Mutational analysis of a nanobody against nucleoside 2-deoxyribosyltransferase

The target is nucleoside 2-deoxyribosyltransferase from Campylobacterales.

Target sequence: MPTGYSFKKNEVFIGMQFKDMDDIYEVLKKSCEENGLNATRVDELVNAGSIIDDIEKLIEEAEFIIIDLSHSNPNVYYELGYAFGAENRAEDILLLAKEGTELHFDVKHRRVLFYKDAYDLQKQLKAKLPKFIEDGRK

Starting nanobody, numbered sequentially: QVQLVESGGGLVRTGGSLRLSCAASGSDVDIVIAKWYRQAPGLQREWIATITRSGRTEYASSVEGRFTGSRENEETVYLYLNNLEPEDTAVYYCEVFIYDTMDIYWGQGTQVTVSS

All structures here are modeled, and every binding effect is a prediction rather than a measurement.

The first design mutates binder Thr52 to Gly in CDR2, and in the prediction it looks like an improvement. Threonine rests against target Asp43 and hydrogen bonds to its backbone, whereas glycine only grazes Asp43 and Val46. However, binder Lys35 and Thr50 gain hydrogen bonds to the target backbone at Ala48 and Asn47, respectively, so removing the side chain may let this loop settle closer. This design becomes the template, the best so far and the basis for further mutation.

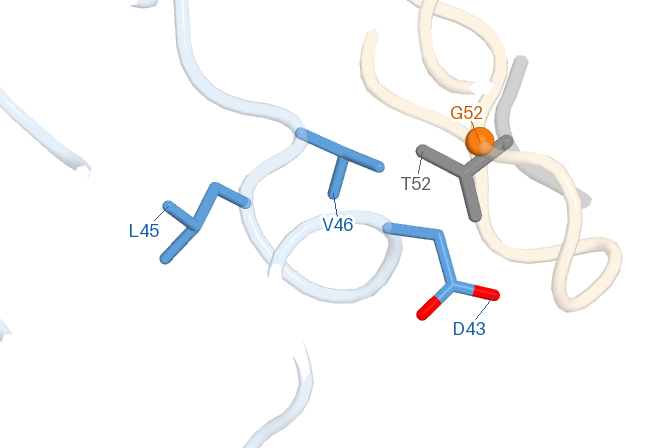
Thr52 to Gly, with the old residue gray, the new one orange, and target Asp43, Leu45 and Val46 blue. Here and below, any dashes link polar atoms that lie close in one sampled model; the discussion ignores those that don't recur across predictions.

Once Arg53 to Ile is introduced in CDR2, the nanobody becomes a weaker predicted binder. Arginine lies against target Phe18 and Asp43 and forms a salt bridge with Asp22. The mutant cannot be placed reliably, but isoleucine cannot supply that bridge, which probably outweighs any repulsion between the arginine and nearby target Arg41.

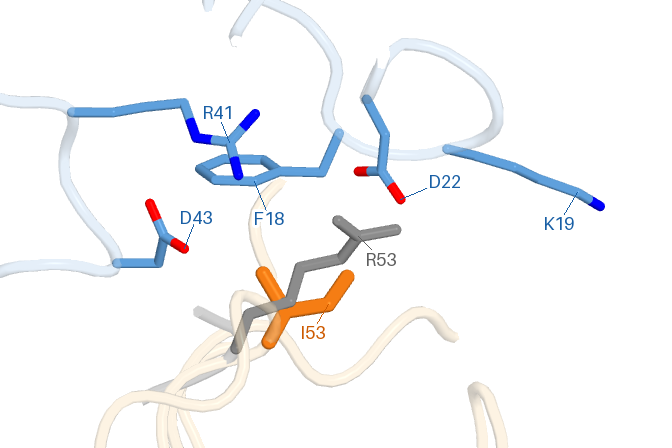
Arg53 to Ile, with target Phe18, Asp22, Arg41 and Asp43.

After Thr50 to Val in CDR2, the binder is expected to hold the target far more loosely than the template does. Threonine contacts target Val46 and hydrogen bonds to the Asn47 backbone. Valine has nearly the same shape without the hydroxyl, which suggests that this bond matters, although the mutant's pose is uncertain.

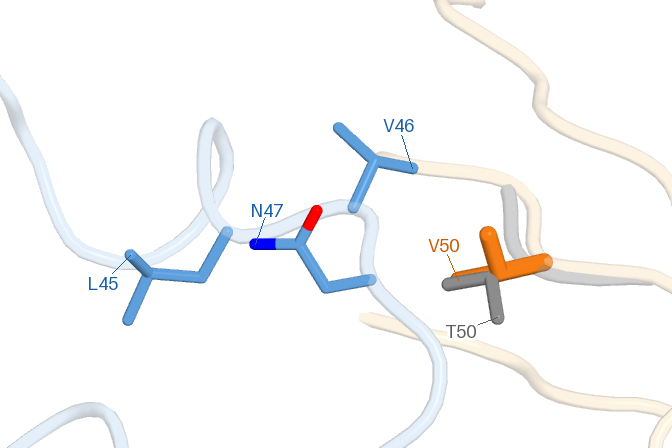
Thr50 to Val, with target Leu45, Val46 and Asn47.

The CDR1 variant Ile33 to Arg should, by prediction, bind far less tightly than the template. Isoleucine sits against the hydrophobic target residues Val42 and Ile51. No dependable pose emerges for the mutant, but a long, charged side chain is plausibly costly to bury there.

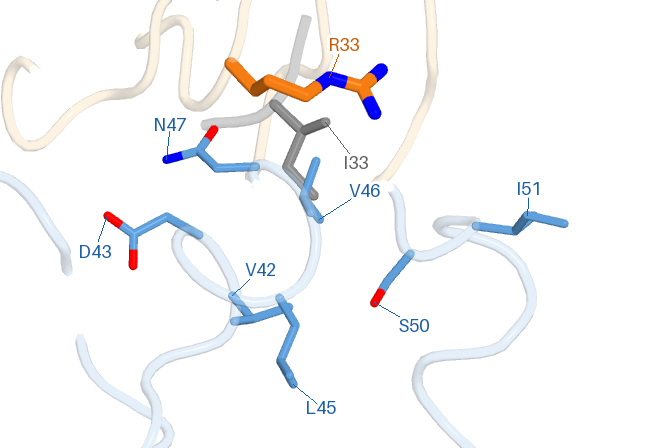
Ile33 to Arg, with target Val42, Leu45 and Ile51.

The computed outcome of Asp30 to Ser in CDR1 is a loss of target engagement. Aspartate only brushes target Phe18, and the mutant's placement is unresolved, so the contacts do not explain the result.

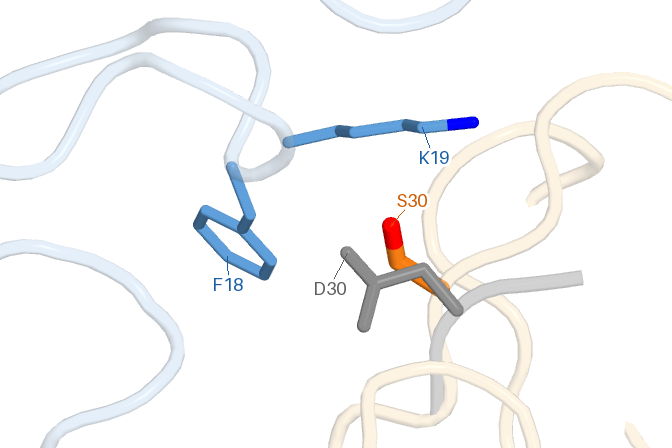
Asp30 to Ser, with target Phe18 and Lys19.

Swapping Met102 to Tyr in CDR3 is predicted to leave the nanobody a much stronger binder. Methionine contacts target Asn75 and Tyr78. Tyrosine keeps both and also reaches Glu79, packing against it and forming a hydrogen bond, while binder Glu95 gains contact with target Ile51. A broad ring with a polar tip appears to suit this partly aromatic, partly charged helix. This design becomes the template.

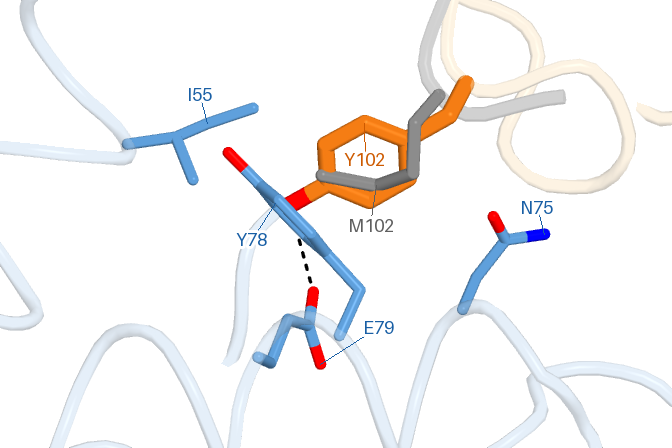
Met102 to Tyr, with target Asn75, Tyr78 and Glu79.

The CDR3 mutant Tyr99 to Phe looks essentially unchanged in predicted binding. Phenylalanine preserves the packing against target Phe18, Asn75, Val76 and Glu79, and its main chain still bonds to Asn75. Hydrogen bonds to Glu79 and the Val76 backbone disappear, suggesting that the ring contributes more than the hydroxyl. The template keeps tyrosine.

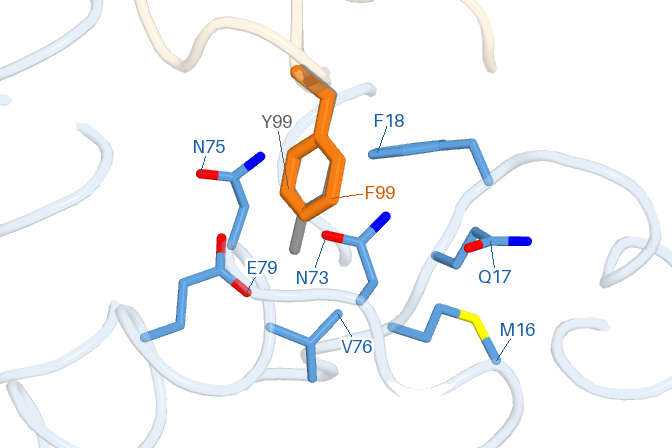
Tyr99 to Phe, with target Phe18, Asn75, Val76 and Glu79.

Once Lys35 to Glu is introduced in CDR1, the modeled binder becomes far weaker. Lysine hydrogen bonds to the target backbone at Asn47, Ala48 and Gly49 and touches Ile51. Glutamate lies against Asn47 and Ala48 but bonds only to Ala48, and binder Thr50 loses its bond to target Asn47. The loop's carbonyl oxygens likely favor a positive hydrogen bond donor over a carboxylate.

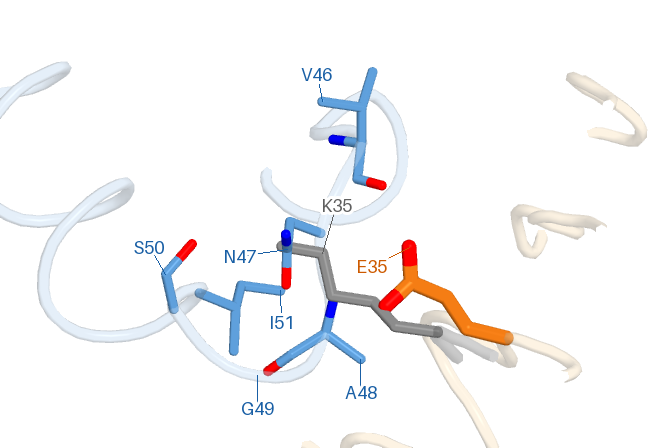
Lys35 to Glu, with target Asn47, Ala48, Gly49 and Ile51.

After Tyr99 to Trp in CDR3, the binder is computed to hold the target more loosely than the template does. Tryptophan retains the packing and adds target Asn73, but loses the hydrogen bonds to Val76 and Glu79. Because phenylalanine loses the same bonds without penalty, the larger ring is the more likely cause.

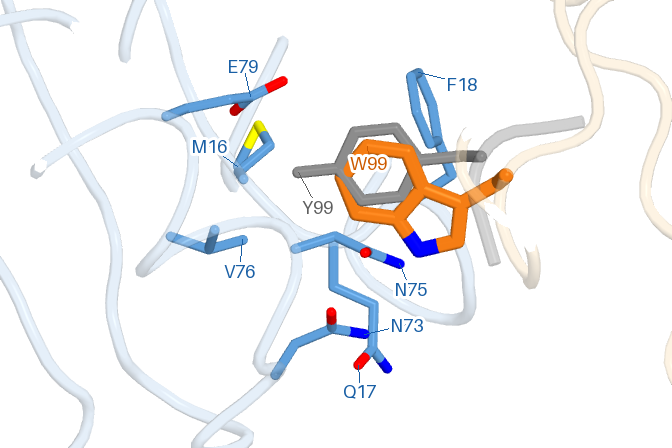
Tyr99 to Trp, with target Phe18, Asn73, Val76 and Glu79.

The CDR3 variant Tyr102 to Leu is expected to bind far less tightly than the template. Its pose is too uncertain to interpret, but leucine has neither the ring that lies against target Asn75 and Tyr78 nor a hydroxyl for Glu79. As with methionine, hydrophobic character alone seems a poor substitute.

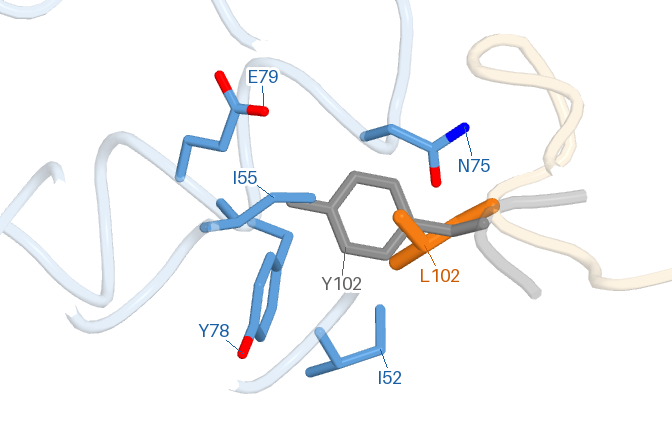
Tyr102 to Leu, with target Asn75, Tyr78 and Glu79.

The predicted outcome of Asp100 to Glu in CDR3 is no appreciable change in engagement. Both residues hydrogen bond to target Asn75 through their own main chain, which presumably makes the extra side-chain length unimportant. The template keeps aspartate.

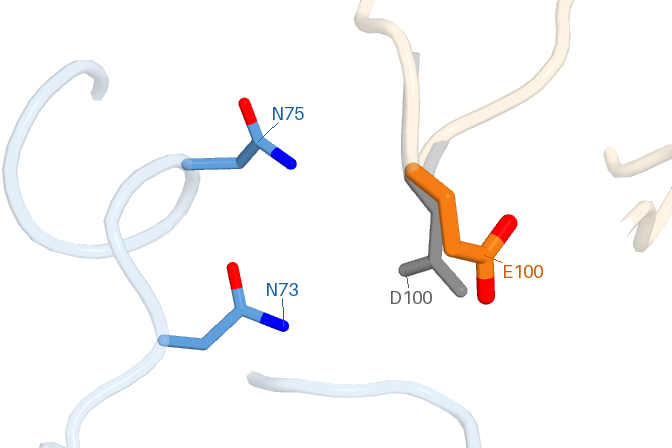
Asp100 to Glu, with target Asn73 and Asn75.

Swapping Arg56 to Tyr in CDR2 leaves an about equally good binder in the model. Both residues lie against target Glu44 and Val46, but tyrosine lacks the hydrogen bond to the Glu44 backbone. Binder Ser54 trades its bond to the target Asp43 backbone for bonds to the Arg41 and Asp43 side chains, which may compensate. The template keeps arginine.

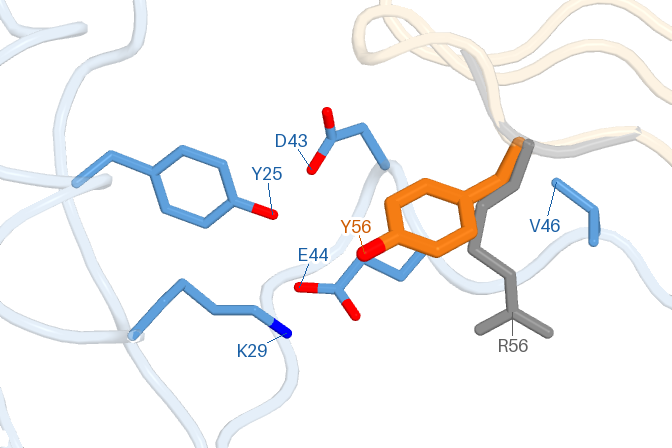
Arg56 to Tyr, with target Asp43, Glu44 and Val46.

The CDR3 mutant Phe97 to Ile looks like a large step backward in predicted binding. Phenylalanine spans target Val42, Ile51, Ile52 and Ile55, whereas isoleucine meets only Phe18 and Ile51. The pose shifts, and binder Lys35 loses its bond to target Ala48. The ring probably both fills this hydrophobic patch and steadies the binder's orientation.

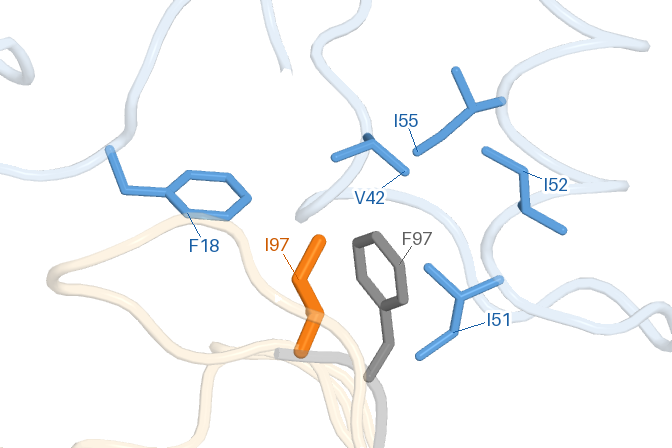
Phe97 to Ile, with target Phe18, Val42, Ile51, Ile52 and Ile55.

Once Glu58 to Asn is introduced in CDR2, the nanobody becomes a tighter predicted binder. Glutamate simply touches target Val46, while asparagine also hydrogen bonds to its backbone. An amide can donate to a carbonyl as a carboxylate cannot, which may outweigh the bonds lost from binder Lys35 to target Asn47 and from binder Thr50 to target Val46. This design becomes the template.

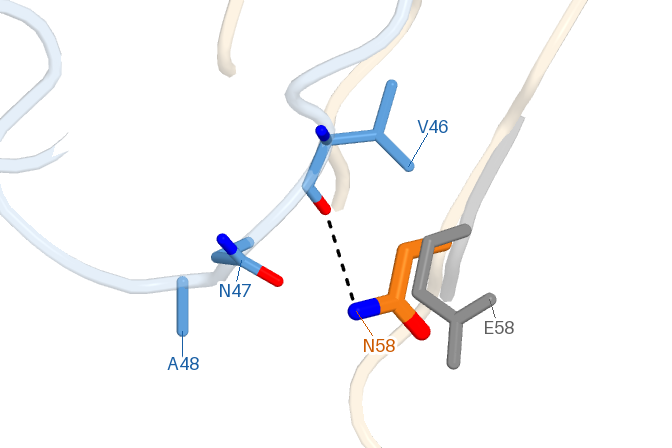
Glu58 to Asn, with target Val46, Asn47 and Ala48.

After Thr50 to Tyr in CDR2, the modeled binder holds the target far more loosely than the template does. Tyrosine contacts target Leu45 and Val46 and bonds to the backbone at Asp43 and Leu45 instead of Asn47. Binder Ser54 and Arg56 lose their bonds to the target backbone at Asp43 and Glu44. Together with the valine result, this suggests that the position needs both small size and a hydroxyl.

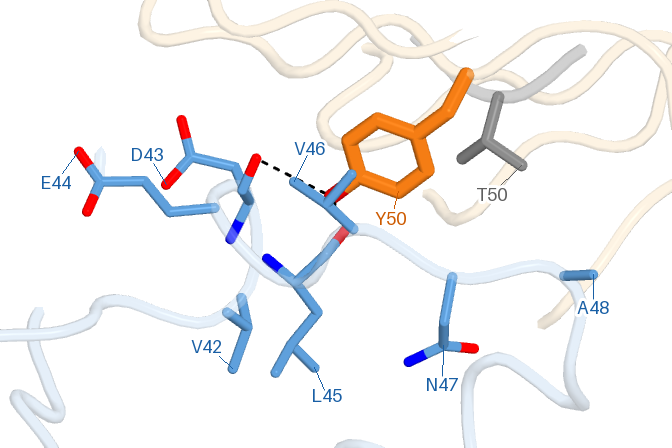
Thr50 to Tyr, with target Asp43, Leu45, Val46 and Asn47.

The CDR3 variant Phe97 to Val is predicted to bind far less tightly than the template. Like isoleucine, valine touches target Phe18 and Ile51 but gives up Val42, Ile52 and Ile55, and the binder again shifts. Smaller, branched side chains appear unable to cover the patch.

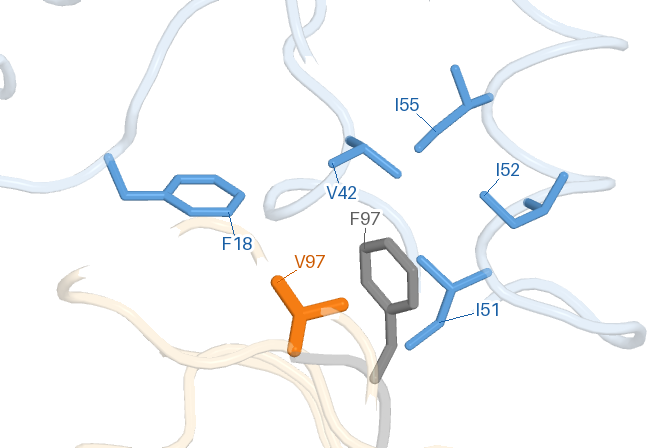
Phe97 to Val, with target Phe18, Val42, Ile51, Ile52 and Ile55.

The computed outcome of Tyr102 to Asp in CDR3 is a loss of engagement. Aspartate touches and hydrogen bonds to target Asn75 but no longer reaches Tyr78 or Glu79. The new bond may soften the loss relative to leucine, yet it apparently cannot replace tyrosine's reach along the helix.

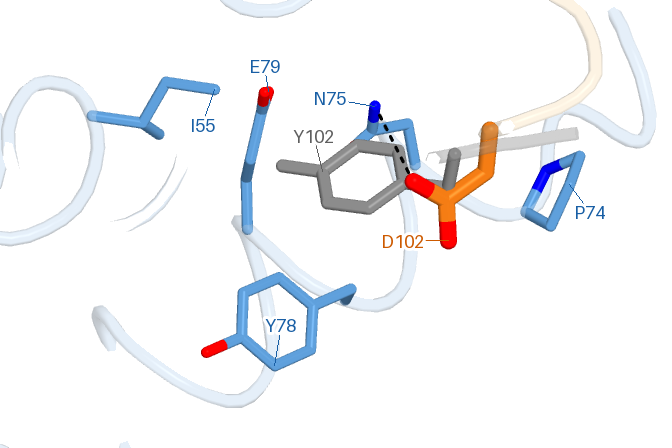
Tyr102 to Asp, with target Asn75, Tyr78 and Glu79.

The best design carries Thr52 to Gly, Glu58 to Asn and Met102 to Tyr. It is predicted to bind far better than the starting nanobody, and its interface is modeled with confidence.

Final sequence: QVQLVESGGGLVRTGGSLRLSCAASGSDVDIVIAKWYRQAPGLQREWIATIGRSGRTNYASSVEGRFTGSRENEETVYLYLNNLEPEDTAVYYCEVFIYDTYDIYWGQGTQVTVSS

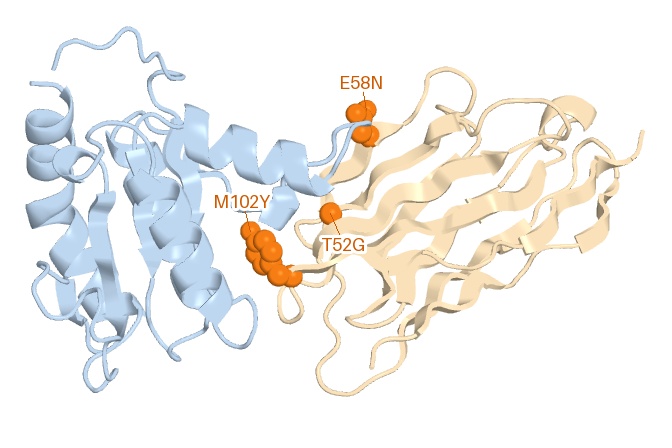
The final complex, with the target pale blue, the binder pale orange and the side chains that differ from the start as orange spheres.

The predictions favor a binder that meets this target with aromatic CDR3 residues. Binder Phe97 covers the hydrophobic patch around target Ile51, supported by the nonpolar binder Ile33. Binder position 99 suits tyrosine or phenylalanine, and position 102 does best with tyrosine, which reaches target Tyr78 and Glu79.

Along the target loop from Val46 to Gly49, the predictions favor hydrogen bond donors for the backbone, namely binder Lys35, Thr50 and Asn58, with glycine at 52. They also favor keeping binder Arg53 opposite target Asp22 and, for unclear reasons, binder Asp30. Tyrosine at binder position 56 and glutamate at 100 are tolerated without benefit. The binder substitutions to avoid are arginine at 33, glutamate at 35, a bulky or nonpolar residue at 50, smaller branched residues at 97, tryptophan at 99, and loss of the tyrosine at 102.